Researcher: The binder, a nanobody, covers one face of a helix near the C-terminus of Flavobacterium ribonuclease Z, plus part of a loop near the N-terminus.

The target sequence is MKVEAHGHTNILKDTQGDLTAFIMKVSHEHKSFSDKNLVVDLSAHQSLTKKHLIEFTPLCRMHSKGKKSFVIVCENVNFTEMPKELVVVPTRQEALDLIEMDEIERDLGF

The starting nanobody is QVQLQESGGGLVQAGGSLRLSCAASGSLDDIWYMGWYRQAPGKQRELVAVIGRRFTLYADSVKGRFTISRDNAKNTVYLQMDSLRPEDTAVYYCNAVLRSDRDPKYWGQGTQVTVSS

Co-folded model of the target and the binder:
């Protein structure tokens, strides 16, 4: 797992190709990530489906309790089929732009 | 430190337009977002619009009538106000919020906008 810091956001990238193991590792170490927004970068995975992405739901719920954003980067999925609580965007830049919007809205009290 | 100077206020008839300007100076590299607030006599200060790097946000009462924009070369934020109504009458304040210290916000001195019916 590769971790890149961008201000108030950590970008987590799976480097080993085992999505279940990746989710378990981030969940187990979640205290290390709970004070920042998270981007989960799955752009290296070519064949992910809705079934794969919904496995992130427990981690997303755990992270959202701290009022920090959780955004998944994944191309080639049907975004309208995702559960409302999973925010999935196609690129890192879209994830970072969305997180900046979320942070400003939180600072303003929305 | 950031210094903000508003300009462009004045008297206008209902249905008219004004453009407010907010010139920023000082330590500009740490600005996270800028915005416009307004305060009518006897009322609380309220948010009008916000602009960040790639994000704008408007109060419901001004959506479709007001447009916030930024000229990065001039370090100036604008508020274009169209279809003005008497209830838009207020002192308009520009503000800035820093990335490194989100409290307190920086404010200008304000510019009066008066909309006559």
């Amino acid at each position: 797992m590769k971790v890149e810091a961008h201000g108030h956001t950590n970008i987590l990238k799976d480097t080993q190709g085992d999505l279940t193991a990746f989710i378990m590792k981030v969940s187990h170490e979640h205290k290390s990530f709970s004070d920042k927004n998270l981007v989960v970068d799955l752009s290296a995975h070519q064949s992910l489906t809705k079934k794969h992405l919904i496995e992130f739901t427990p981690l997303c719920r755990m992270h959202s309790k701290g009022k920090k954003s959780f955004v998944i980067v994944c191309e080639n999925v049907n975004f309208t089929e995702m559960p409302k609580e999973l925010v999935v965007v196609p690129t890192r830049q879209e994830a970072l732009d969305l997180i900046e919007m979320d942070e400003i809205e939180r600072d303003l009290g929305f | 430190q950031v210094q903000l100077q508003e300009s462009g206020g004045g008297l206008v008839q209902a249905g008219g337009s004004l453009r407010l300007s907010c010139a920023a100076s000082g330590s500009l590299d740490d600005i996270w977002y800028m915005g416009w607030y307004r305060q009518a006599p006897g009322k609380q200060r309220e948010l009008v619009a916000v602009i960040g790097r790639r994000f704008t946000l408007y109060a419901d009462s001004v959506k479709g009538r007001f447009t916030i924009s930024r000229d990065n070369a001039k370090n100036t934020v604008y508020l274009q106000m169209d279809s003005l109504r008497p209830e838009d009458t207020a002192v308009y304040y520009c503000n800035a919020v820093l990335r490194s210290d989100r409290d307190p916000k920086y404010w200008g001195q304000g510019t009066q906008v008066t909309v006559s019916s």

What is that surface like?

Modeller: Acidic, with hydrophobic side chains in between. The target's D97, E100, E103 and D107 run along the helix beside M101, I104 and L108, while H8 lies in the loop. Nanobody numbering is sequential along the chain. All structures and binding outcomes here are computed, not measured.

Researcher: In the binder's CDR3, K105 grazes the target's D107 and L108. What does K105Y do?

Modeller: The modelled interface deteriorates, and the binder has no reliable placement. Losing a positive charge near an acidic helix may matter even where direct contact is light.

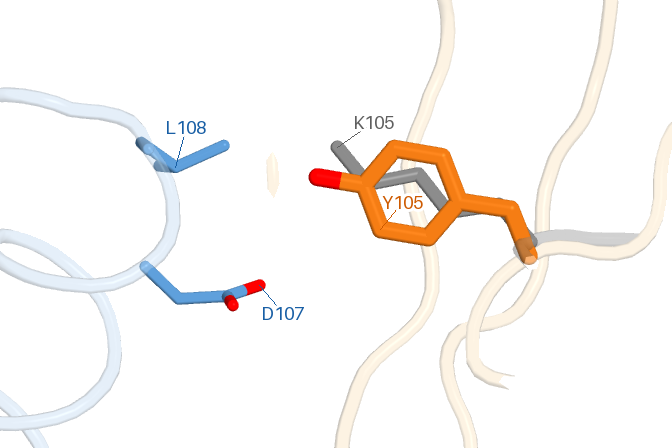
K105Y beside the target's D107 and L108, with the old side chain gray, the new one orange and target residues blue. Here and below, any dashes link polar atoms that lie close in one sampled model; the text follows the consensus of the predictions, so the two can differ.

Researcher: And V97N, also in CDR3? That valine only brushes the target's D107.

Modeller: The modelled interface holds about level, so the valine stays. N97 makes no lasting contact. The binder's R99 settles against H8 and gains a salt bridge to E103 as R102 loses its own, perhaps an even trade.

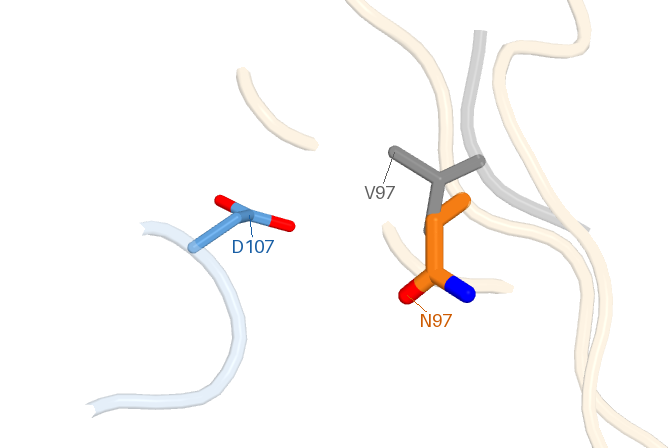
V97N near the target's D107.

Researcher: The binder's Y33, in CDR1, lies against I104, D107 and L108 and hydrogen-bonds to D107. Its R54, in CDR2, forms a salt bridge with D97. What about Y33L with R54Y?

Modeller: Together they make the modelled interface deteriorate, leaving the pose uncertain. Leucine cannot supply the hydrogen bond, nor tyrosine the charge, so either could be responsible.

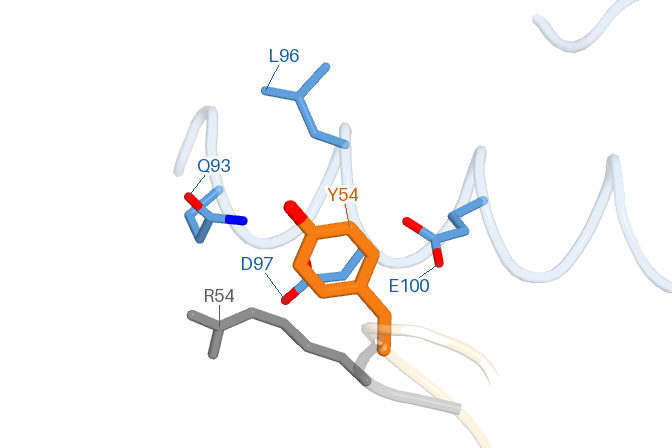
R54Y laid onto the earlier design's pose, with the target's Q93, L96, D97 and E100.

Researcher: In CDR2, V50 rests on the target's L108, and F55 on M101 and I104. How does V50F with F55V fare?

Modeller: The modelled interface deteriorates, and no dependable pose emerges. Swapping large and small side chains might crowd one spot and leave a gap at the other, though their effects cannot be separated.

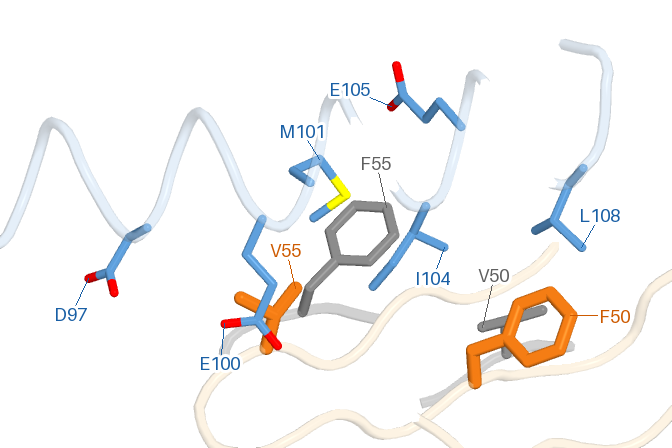
V50F and F55V with target residues including M101, I104 and L108.

Researcher: What if V50E alone replaces that valine against L108?

Modeller: It makes the modelled interface deteriorate, with no clear docking position. A carboxylate probably suits neither the hydrophobic patch nor the acids around it.

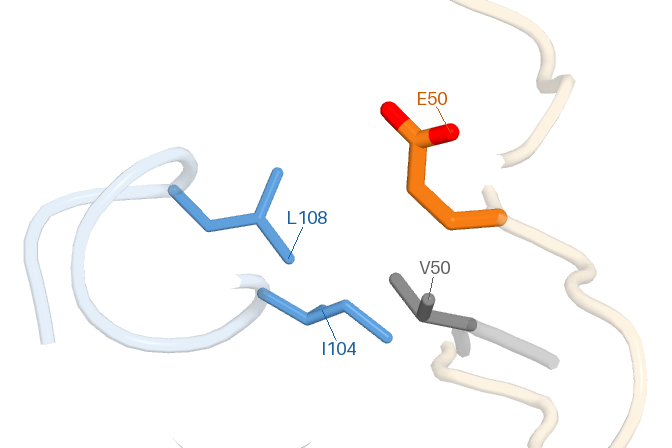
V50E beside the target's I104 and L108.

Researcher: Take V50I with L57P, where the binder's valine meets L108 and its CDR2 leucine meets F110.

Modeller: For this pair the modelled interface deteriorates, and the binder cannot be placed with confidence. Proline restricts the backbone and removes an amide hydrogen, making it a plausible cause, but isoleucine is not tested alone.

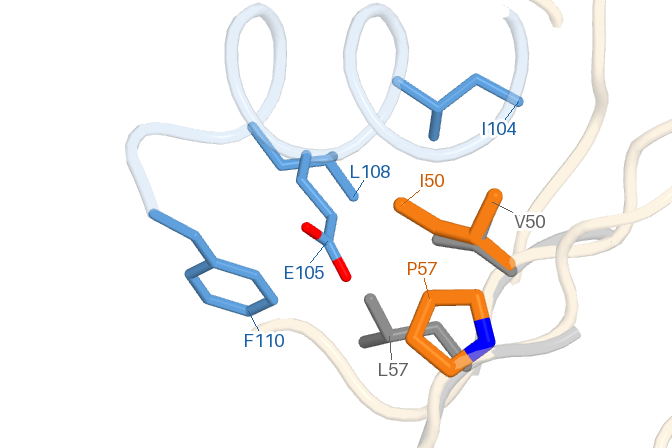
V50I and L57P laid onto the earlier design's pose, with the target's I104, E105, L108 and F110.

Researcher: R99, in CDR3, just skims the target's H8 and E100. What happens with R99D?

Modeller: The modelled interface improves, and this variant becomes the best design so far. D99 has only faint contact with H8. A short acid may suit the histidine better than a long arginine does, but the contacts do not explain the gain.

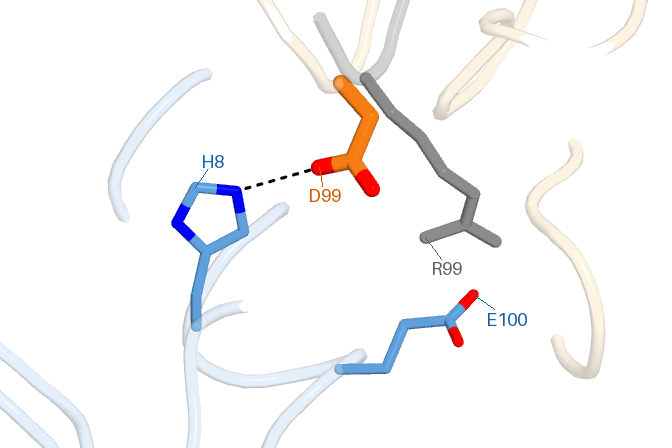
R99D near the target's H8 and E100.

Researcher: With D99 in place, what about V97H, at the binder's valine that brushes D107?

Modeller: The modelled interface deteriorates sharply, and the pose becomes unreliable. Since asparagine is tolerated here, the likelier problem is the ring's bulk, which could disturb CDR3.

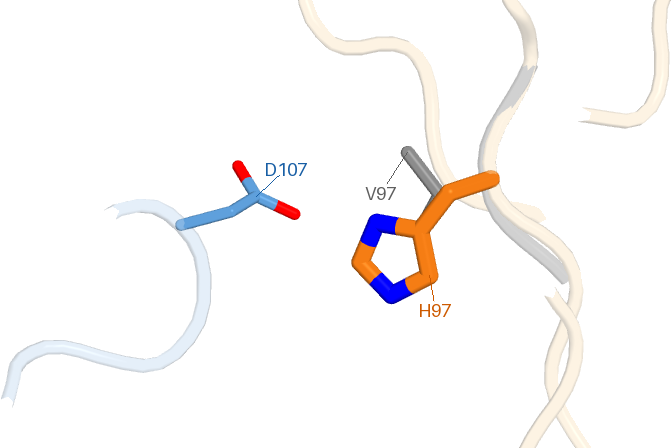
V97H near the target's D107.

Researcher: How about Y33K, replacing the tyrosine that lies on I104 and L108 and bonds to D107?

Modeller: There is a large deterioration in the modelled interface, with no trustworthy pose. Lysine could in principle pair with D107, but a flexible charged chain seems a poor substitute for a flat ring bearing a hydroxyl.

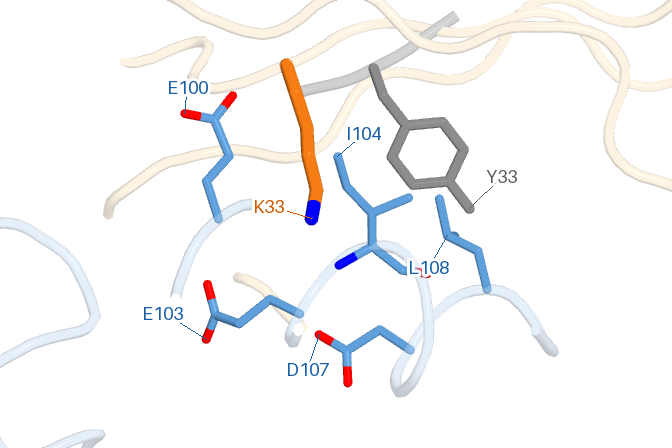
Y33K with target residues including I104, D107 and L108.

Researcher: Consider R54E with F55R. The binder's arginine pairs with D97, and its phenylalanine covers M101 and I104.

Modeller: The modelled interface deteriorates. E54 puts a negative charge close to D97, R55 contacts only M101, and the binder's L57 picks up E105. Turning attraction into repulsion is a likely cost, though lost packing on I104 may contribute.

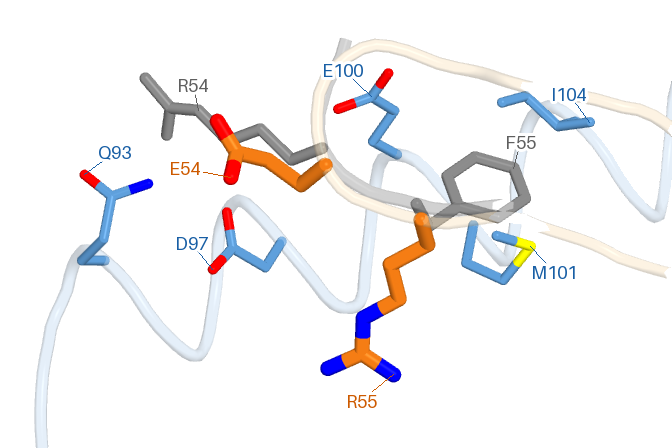
R54E and F55R with target residues including D97, M101 and I104.

Researcher: And F55H alone, in place of that ring on M101 and I104?

Modeller: It leaves the modelled interface essentially unchanged and is not carried forward. H55 hydrogen-bonds to the backbone of D97 and sits against D97, E100 and M101, while R54 gains a backbone hydrogen bond to E100. These polar contacts apparently offset the loss of I104.

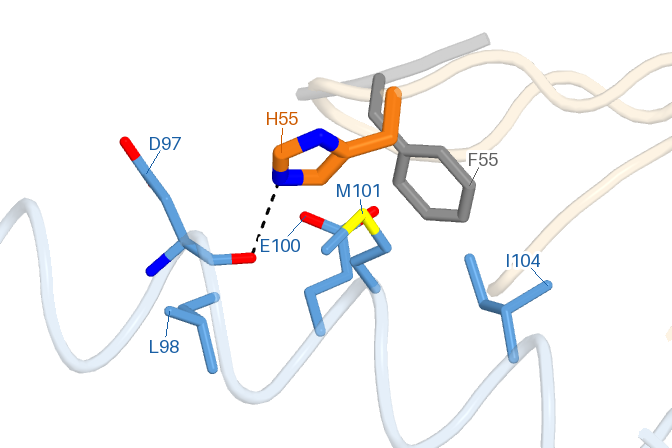
F55H with target residues including D97, E100, M101 and I104.

Researcher: What does Y33N do, given the tyrosine's contacts with I104, D107 and L108?

Modeller: The modelled interface deteriorates badly, and the binder finds no convincing position. Asparagine can donate a hydrogen bond, but probably lacks the reach and broad surface of tyrosine.

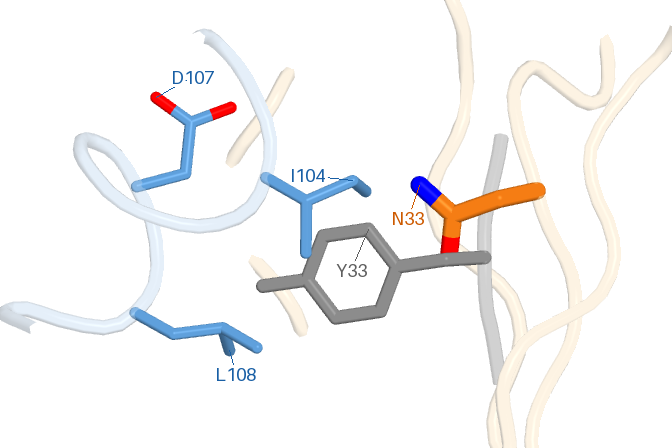
Y33N beside the target's I104, D107 and L108.

Researcher: G52, in CDR2, scarcely reaches the target's I104. What comes of G52A?

Modeller: An improvement in the modelled interface, so A52 joins D99 in the best design so far. The alanine lightly touches both E100 and I104. Its methyl group may fill a small gap or steady the loop, though such faint contacts leave the reason open.

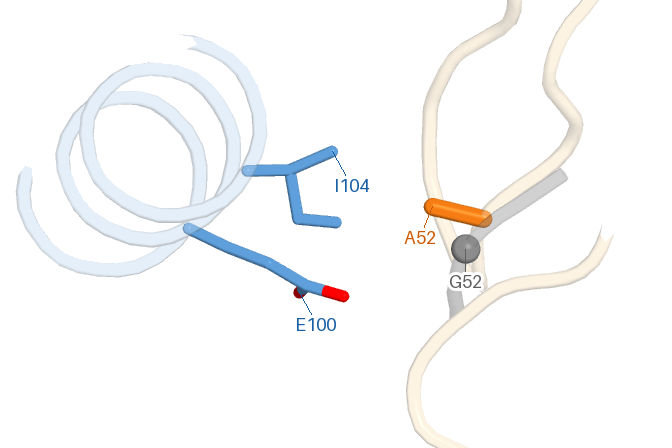
G52A near the target's E100 and I104.

Researcher: Now V50L with F55N. The binder's valine sits on L108, and its phenylalanine on M101 and I104.

Modeller: With both, the modelled interface improves, and they enter the best design so far. L50 lies against I104. N55 touches M101 and hydrogen-bonds to the backbone of D97 and to E100, the latter through both side chain and backbone. The binder's R53 and R54 gain backbone hydrogen bonds to E100, and R54 reaches L96, while Y33 loses its packing on I104, D107 and L108. CDR2 seems to settle into a polar network, but this variant cannot divide the credit.

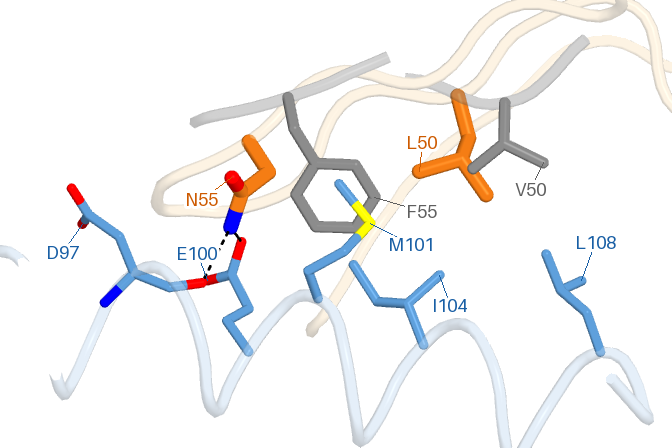
V50L and F55N with the target's D97, E100, M101, I104 and L108.

Researcher: On that design, K105 in CDR3 still grazes D107. What about K105N?

Modeller: The modelled interface deteriorates. N105 keeps no regular contact with the target, although Y33 regains I104. Tyrosine and asparagine both remove the positive charge, which suggests that lysine contributes a longer-range attraction to the acidic helix.

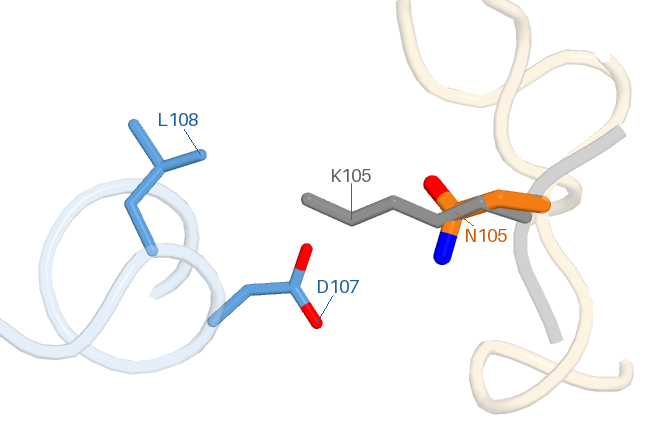
K105N near the target's D107 and L108.

Researcher: Suppose N55F restores the phenylalanine while L50 stays. The asparagine bonds to D97 and E100 and touches M101.

Modeller: Then the modelled interface deteriorates steeply. F55 lies against E100, M101 and I104, Y33 regains I104, and L50 reaches L108. However, the asparagine's hydrogen bonds vanish, along with the backbone bonds from R53 and R54 to E100 and R54's contact with L96. This isolates N55 as important alongside L50, probably because it supports that network.

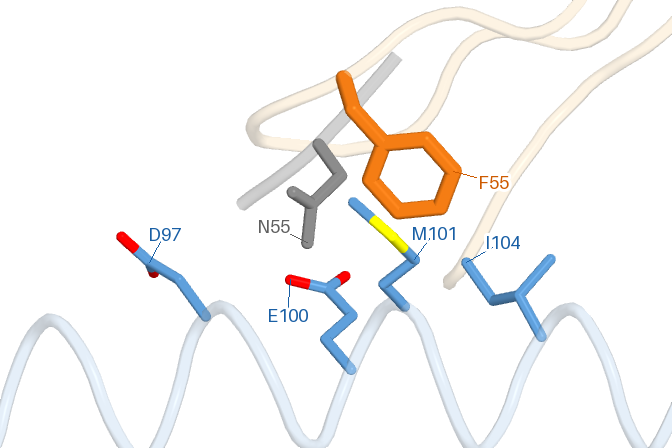
N55F with the target's D97, E100, M101 and I104.

Researcher: The binder's L50 rests on I104. How does L50W compare?

Modeller: The modelled interface deteriorates greatly. W50 spans M101, I104 and L108, and Y33 touches I104 again. Elsewhere, the binder's W32 loses D107 and D99 loses a backbone hydrogen bond to H8. R102 trades packing on H8 for a hydrogen bond and gains a salt bridge to D107. The large ring may shift the binder enough to outweigh the added contact.

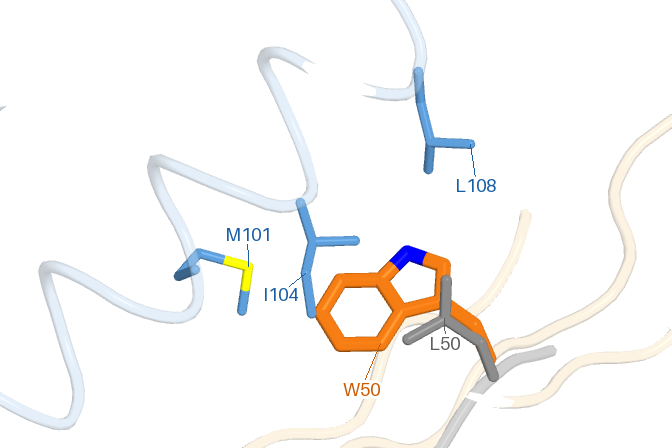
L50W with the target's M101, I104 and L108.

Researcher: What about N55Y with R102K? N55 bonds to D97 and E100 and touches M101, while R102, in CDR3, lies on H8 and pairs with E103.

Modeller: A severe deterioration of the modelled interface follows, with no credible pose. Tyrosine could disrupt the CDR2 network as phenylalanine seems to, while lysine keeps the charge but lacks arginine's flat guanidinium group. Their shares are unknown.

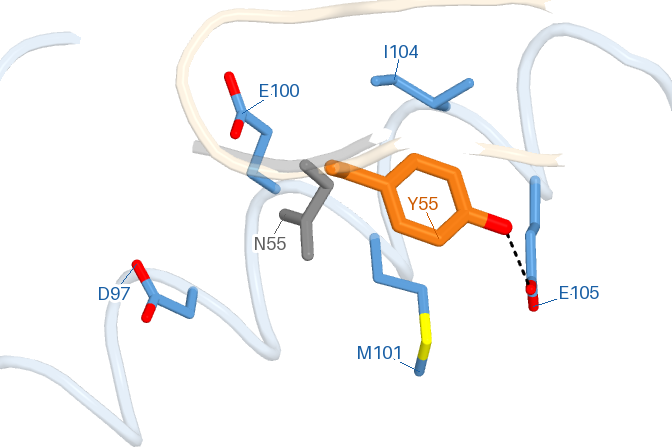
N55Y with target residues including D97, E100 and M101.

Researcher: And L50M, for the leucine against I104?

Modeller: The modelled interface deteriorates, so leucine stays. M50 still meets I104, and Y33 regains I104 and L108, so the contacts give no clear explanation. Methionine's greater flexibility may be a cost.

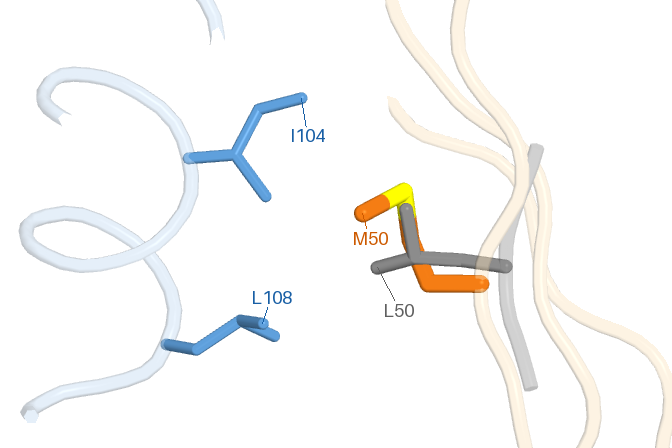
L50M beside the target's I104 and L108.

Researcher: Which design is best overall?

Modeller: The one carrying V50L, G52A, F55N and R99D. Its modelled interface improves greatly on the starting one, though confidence in that interface is only moderate.

Its sequence is QVQLQESGGGLVQAGGSLRLSCAASGSLDDIWYMGWYRQAPGKQRELVALIARRNTLYADSVKGRFTISRDNAKNTVYLQMDSLRPEDTAVYYCNAVLDSDRDPKYWGQGTQVTVSS

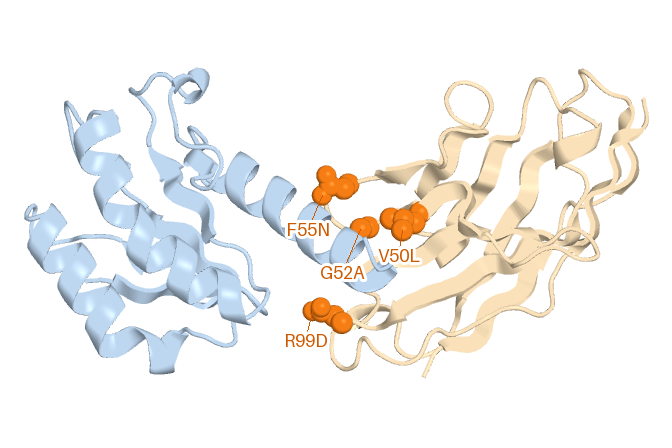
The whole final complex, with the target pale blue, the binder pale orange and side chains that differ from the start as orange spheres.

Researcher: What does this target want from a binder?

Modeller: The predictions favor a CDR2 that hydrogen-bonds along the acidic helix. The binder's R54 pairs with D97 and bonds to Q93, the compact amide of N55 engages D97 and E100, and the backbones of R53 and R54 also hold E100. Modest hydrophobic side chains complete the fit, with A52 on E100, L50 on I104 and L57 on M101.

In CDR1, they favor keeping W32 across E103, I104 and D107, and a tyrosine at 33 to bond with D107. In CDR3, D99 hydrogen-bonds to H8 in the final model, R102 pairs with E103, and a lysine at 105 is preferred despite its light contact.

They argue against an acid or a bulky ring at binder position 50, histidine at 97, replacing Y33, and phenylalanine at 55 once L50 is present. An acid at 54 and proline at 57 are also suspect, though each appears only in a pair. Added contact or positive charge alone is no guide: on this surface, the predictions favor well-placed hydrogen bonds and side chains that fit.